User: The target is the addiction module toxin RelE from Bacteroidota.

Target sequence: MRTFATKELEEVKGGIQKFEKLIVQEVCLLDDFEAQISSNPQYLSEYKTILSHMDFIAHGKTLPSTKFRKIKGAKTKVNEYEFKSKQLRVYACSISGGKLVVMGGYKKTQKNDINKFHSLVREYEDYIKLLENKK

Starting nanobody, numbered sequentially: QVQLQESGGGLVQAGGSLRLSCAASGSISYFSRMDWDRQAPGKQRELVATIFSSGITKYADSVKGRFTISRDNAKNTVYLQMNSLKPEDTAVYYCNAKKFSVLSPSEDYWGQGTQVTVSS

Every structure and effect on binding here comes from computation, not experiment.

What happens with aspartate in place of the binder's Ser53 and threonine in place of its Val102?

Reply: Predicted affinity falls sharply. Ser53, in CDR2, hydrogen bonds to target Asp32, while Val102, in CDR3, rests against target Tyr47, Lys48 and Leu51. The variant cannot be placed reliably. Charge repulsion at Asp32 and added polarity in a hydrophobic contact are both plausible causes, so the starting design remains the baseline.

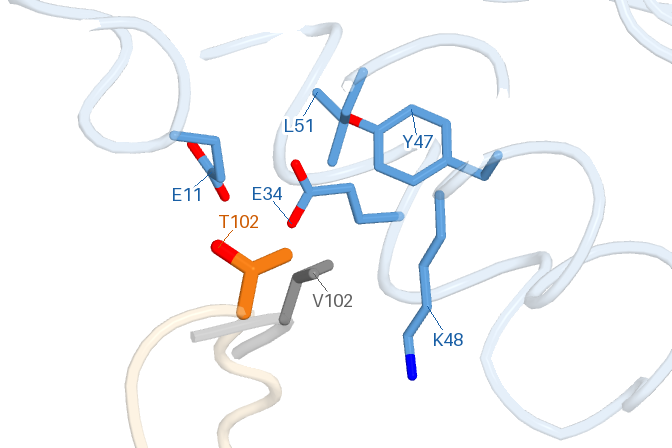
Threonine (orange) in place of Val102 (gray), overlaid on the baseline pose, with target Tyr47, Lys48 and Leu51 in blue. The close-ups each come from a single predicted structure, whose polar contacts are dashed; a bond that most other predictions lack is treated as absent in the text.

User: What about valine in place of Ser53, alone?

Reply: The predicted loss is large. Serine bonds to target Asp32 through both backbone and side chain, and valine has no hydroxyl to offer. That may explain the loss, though the new binding geometry is uncertain.

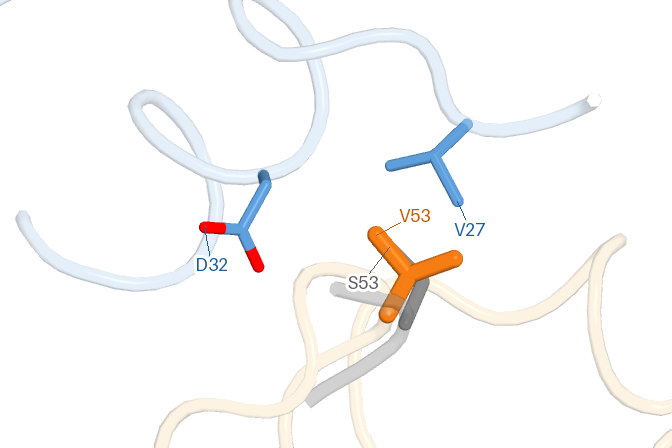
Valine in place of Ser53, with target Val27 and Asp32.

User: And phenylalanine in place of Ile56?

Reply: It is predicted to diminish binding greatly. This CDR2 isoleucine only grazes target Asp32 and Gln36, and no dependable pose emerges with phenylalanine. Such light contacts do not explain the effect.

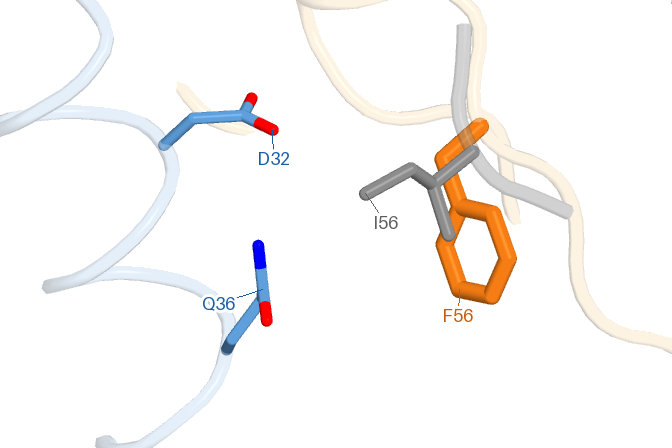
Phenylalanine in place of Ile56, with target Asp32 and Gln36.

User: How about arginine in place of Ser53, with leucine in place of Val102?

Reply: Predicted affinity falls steeply. Arginine removes the small hydroxyl partner of target Asp32, while leucine stays hydrophobic but needs more room beside target Tyr47, Lys48 and Leu51. Either could crowd the interface, but the new contacts are unresolved.

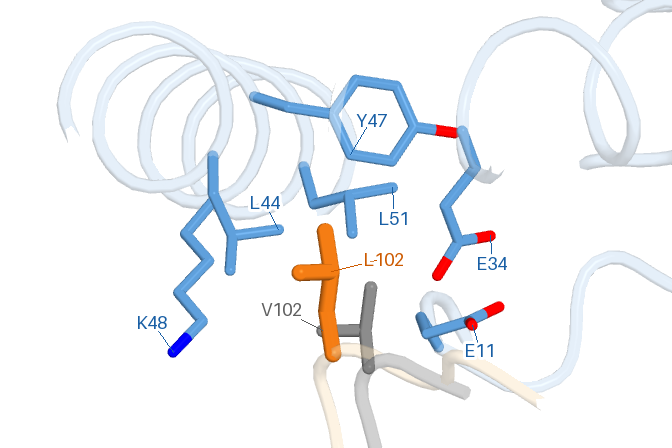
Leucine in place of Val102, with target Tyr47, Lys48 and Leu51.

User: What do leucine in place of Ser54 and histidine in place of Val102 do?

Reply: Together they are predicted to impair binding. Ser54 in CDR2 also hydrogen bonds to target Asp32, which leucine's side chain cannot do, and histidine brings a polar ring to valine's packing site. The pose is uncertain, and neither substitution can be singled out.

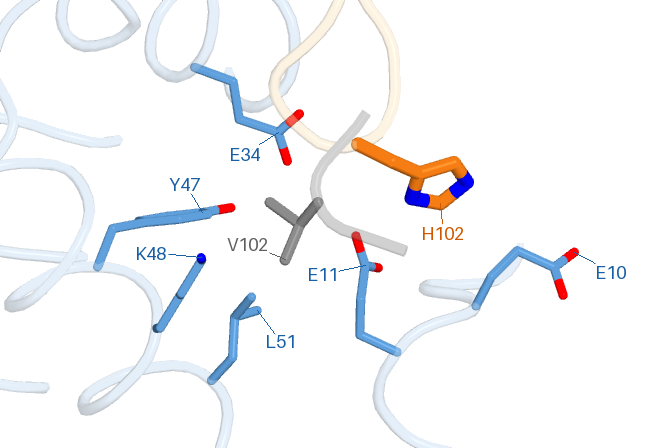
Histidine in place of Val102, with target Tyr47, Lys48 and Leu51.

User: And arginine in place of Phe52?

Reply: That brings a large predicted loss. The CDR2 phenylalanine lies against Ala35 and Gln36 on a target helix. A flexible, charged side chain probably replaces that flat surface poorly, although the variant has no trustworthy placement.

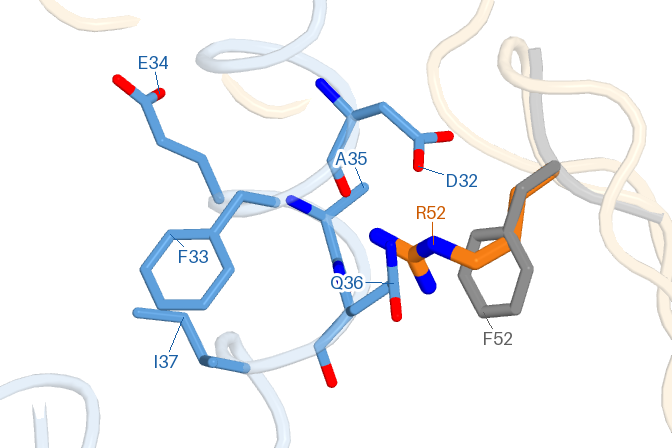
Arginine in place of Phe52, overlaid on the baseline pose, with target Ala35 and Gln36.

User: What does histidine in place of Ser53 give?

Reply: Predicted affinity falls. Histidine can form hydrogen bonds, but its ring may not meet target Asp32 with the geometry of serine's short hydroxyl group. Where this design would sit is unclear.

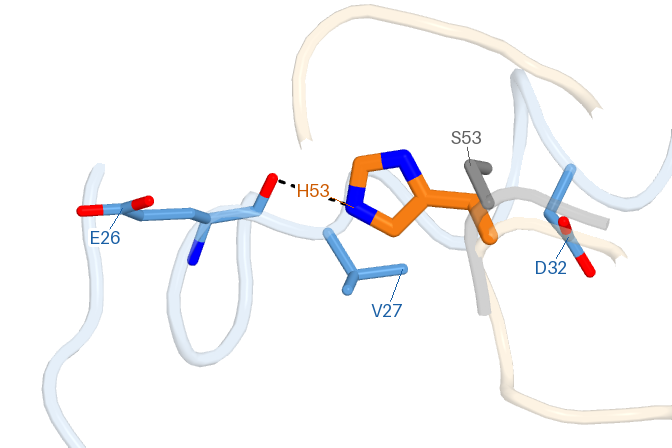
Histidine in place of Ser53, with target Glu26, Val27 and Asp32.

User: How about glycine in place of Pro105?

Reply: It is predicted to improve binding, and this design becomes the baseline. Neither residue at this CDR3 position touches the target consistently, so contacts do not explain the gain. Glycine may let the loop adopt a shape that proline restricts.

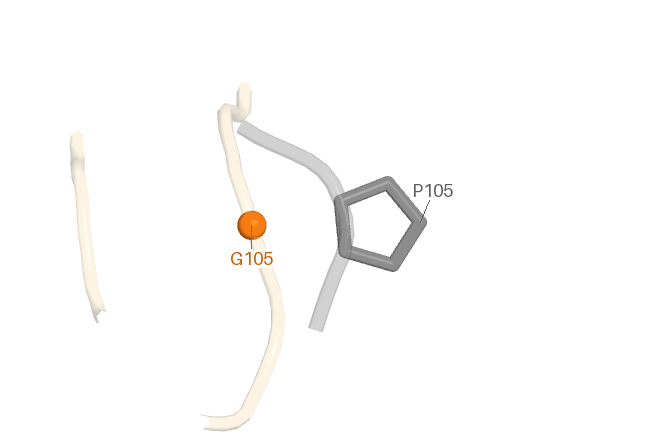
Glycine in place of Pro105, with no target residue near enough to draw.

User: What about threonine in place of Ser29 and asparagine in place of Ser32?

Reply: The pair is predicted to boost binding, and both CDR1 substitutions join Gly105 in the baseline. Thr29, like the serine before it, only brushes target Glu26. Ser32 has faint contact with target Asp31, Asp32 and Ala35, whereas Asn32 hydrogen bonds to the Asp31 backbone and leans on Ala35. The amide's longer reach may help, but the two substitutions are not assessed separately.

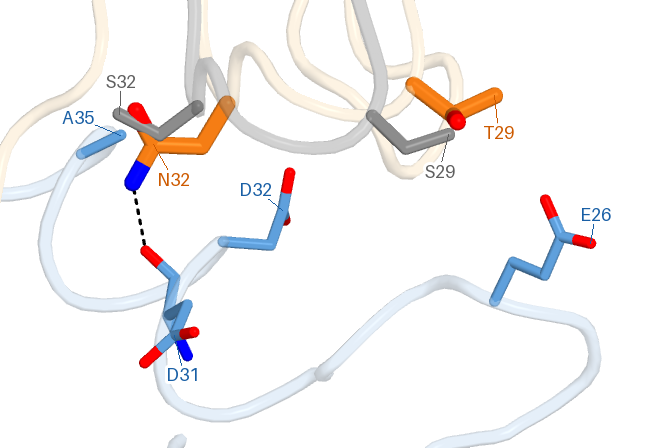
Asparagine in place of Ser32 and threonine in place of Ser29, with target Glu26, Asp31, Asp32 and Ala35.

User: And tyrosine in place of Val102?

Reply: Predicted affinity falls far below the new baseline. There, Val102 nestles among target Glu34, Tyr47, Lys48 and Leu51, and its backbone hydrogen bonds to Glu34. Tyrosine yields no reliable pose, perhaps because its ring is too large for that space.

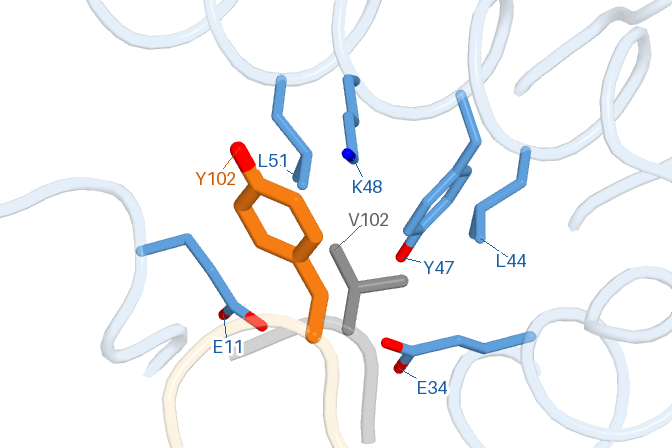
Tyrosine in place of Val102, with target Glu34, Tyr47, Lys48 and Leu51.

User: What happens with histidine in place of Asn32 and threonine in place of Leu103?

Reply: They are predicted to impair binding severely. The design gives up both the amide that bonds to the target's Asp31 backbone and the CDR3 leucine that lies against target Glu10 and Glu11. Its own contacts are uncertain, and either change could be responsible.

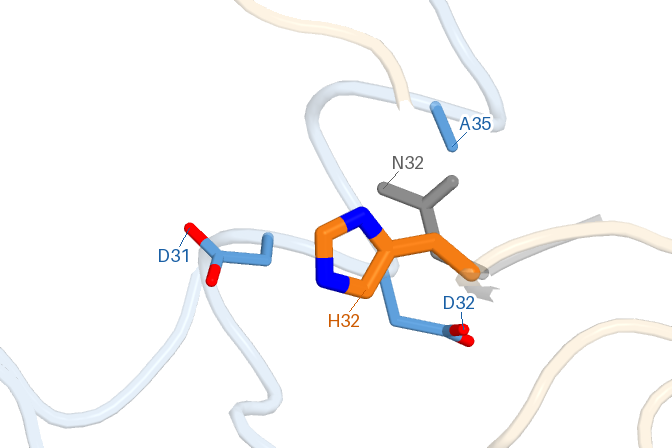
Histidine in place of Asn32, with target Asp31, Asp32 and Ala35.

User: And arginine in place of Asn32, alone?

Reply: A large predicted loss follows. Positive charge might seem suited to target Asp31 and Asp32, but no convincing complex emerges. Arginine is probably too long to reproduce asparagine's bond to the target backbone and its fit against Ala35.

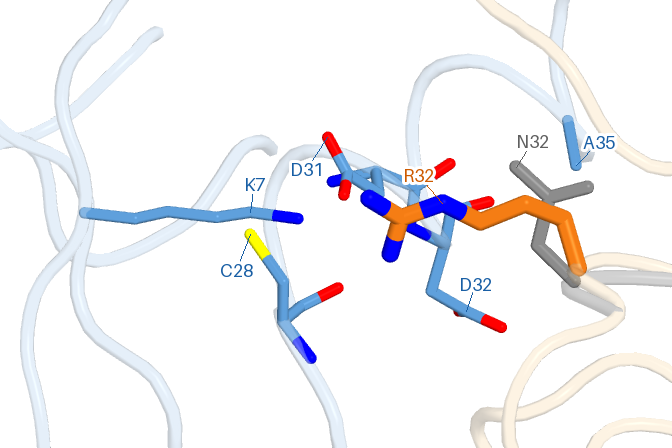
Arginine in place of Asn32, overlaid on the baseline pose, with target Asp31, Asp32 and Ala35.

User: What does threonine in place of Ser53 do?

Reply: It is predicted to diminish binding. Threonine keeps serine's backbone and side-chain hydrogen bonds to target Asp32, so those contacts do not account for the loss. Its extra methyl group may fit less comfortably, suggesting that size matters here as well as the hydroxyl.

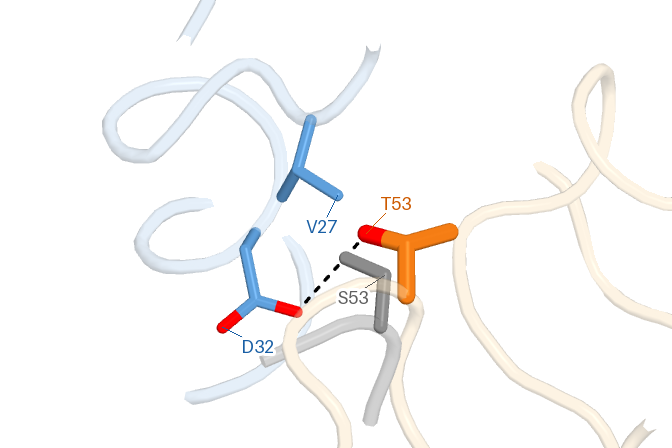
Threonine in place of Ser53, with target Val27 and Asp32.

User: How about lysine in place of Arg33?

Reply: Predicted affinity is essentially unchanged. The CDR1 arginine skims target Ala35 and Ser38, and lysine skims only Ala35. Exchanging positive side chains at this marginal contact seems to matter little, and the baseline keeps Arg33.

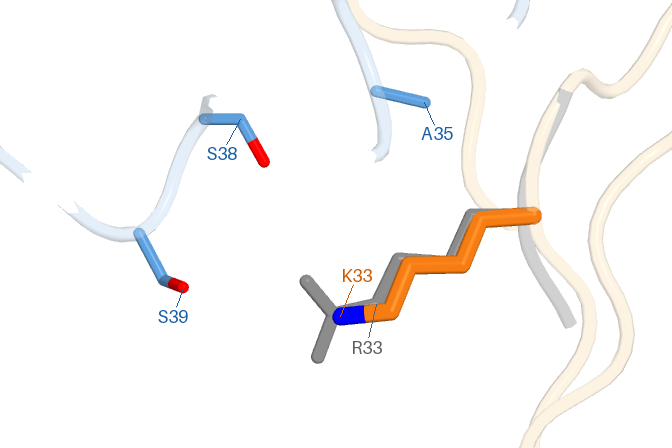
Lysine in place of Arg33, with target Ala35, Ser38 and Ser39.

User: What about phenylalanine in place of Asn32, with alanine in place of Ser54?

Reply: The predicted loss is substantial. Phenylalanine cannot make asparagine's hydrogen bond to the target's Asp31 backbone, and alanine lacks the hydroxyl that engages target Asp32. Either could contribute, and the resulting arrangement is uncertain.

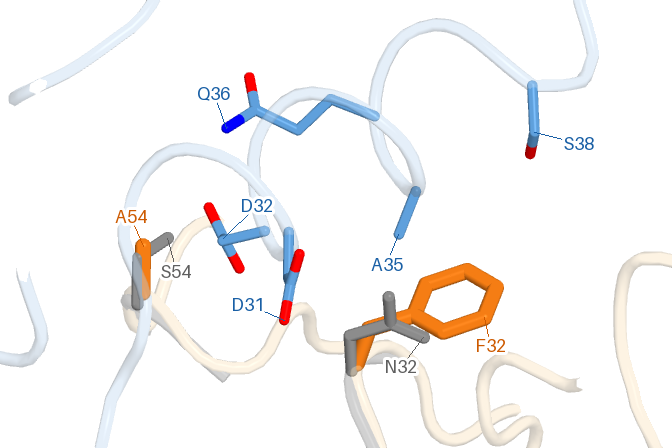
Phenylalanine in place of Asn32 and alanine in place of Ser54, overlaid on the baseline pose, with target Asp31, Asp32 and Ala35.

User: And histidine in place of Phe100?

Reply: Predicted affinity falls sharply. Phe100 in CDR3 covers target Glu34, Ala35, Ser38 and Leu44, while histidine retains only Glu34 and Ser38. The smaller, more polar ring loses the hydrophobic partners, which likely outweighs a new salt bridge between binder Lys99 and target Asp31.

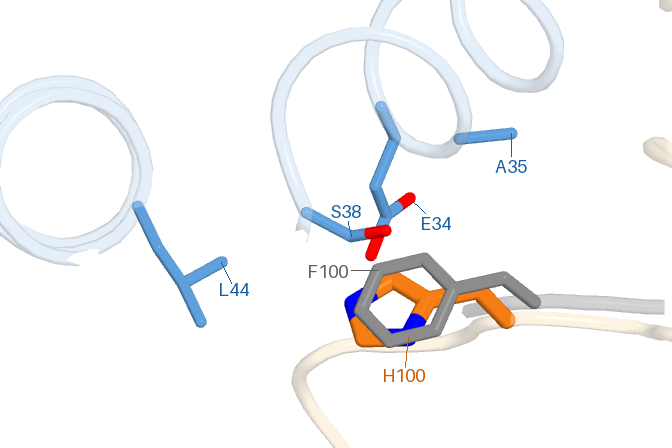
Histidine in place of Phe100, with target Glu34, Ala35, Ser38 and Leu44.

User: What does leucine in place of Ser104 give?

Reply: It gives a predicted gain and enters the baseline. The CDR3 serine has no lasting target contact, whereas leucine reaches target Glu10 and Glu11, plausibly lying along their nonpolar carbons. Elsewhere, binder Asn32 gains packing against target Asp31, binder Lys99 forms a salt bridge with that aspartate, and binder Val102 trades packing against target Glu34 for Leu44. These shifts may also contribute.

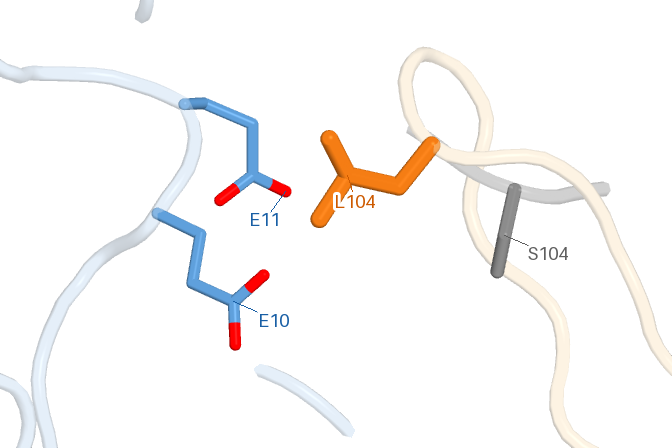
Leucine in place of Ser104, with target Glu10 and Glu11.

User: Which design is best overall?

Reply: The one carrying Thr29, Asn32, Leu104 and Gly105, with a large predicted gain over the start and a confidently modelled interface.

Its sequence is: QVQLQESGGGLVQAGGSLRLSCAASGSITYFNRMDWDRQAPGKQRELVATIFSSGITKYADSVKGRFTISRDNAKNTVYLQMNSLKPEDTAVYYCNAKKFSVLLGSEDYWGQGTQVTVSS

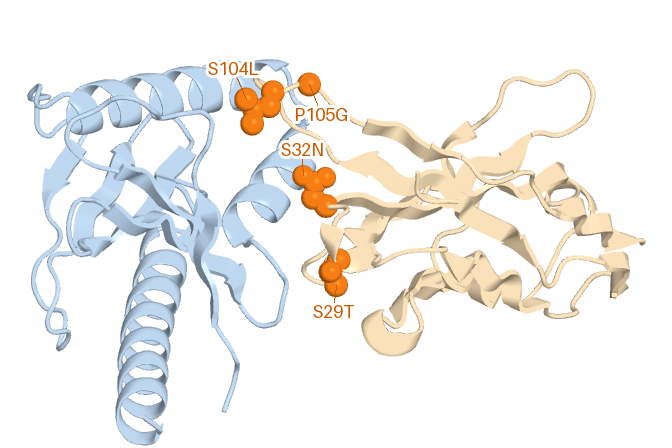
The whole final complex, with the target pale blue, the binder pale orange and the substituted side chains as orange spheres.

User: What does this target want from a binder?

Reply: The predictions favor compact hydrogen-bonding side chains around the target's aspartates: binder Ser53 and Ser54 at Asp32, and binder Asn32 at the Asp31 backbone. Binder Lys99 adds a salt bridge to Asp31, though it lies near the like-charged target Lys7.

They also favor hydrophobic packing. The binder's Phe52 and Phe100 cover the target's helical surface, its Val102 fits against target Leu44, Tyr47 and Lys48, and its Leu103 and Leu104 together span target Glu10, Glu11, Lys48 and Leu51. Glycine is preferred to proline at binder position 105.

In the binder, the predictions argue against replacing Ser53, even with threonine, placing bulky residues at 32 or 102, putting phenylalanine at 56, or trading Phe52 or Phe100 for polar or charged side chains. The case for keeping Ser54 and Leu103 is less direct, since each changes only alongside another substitution.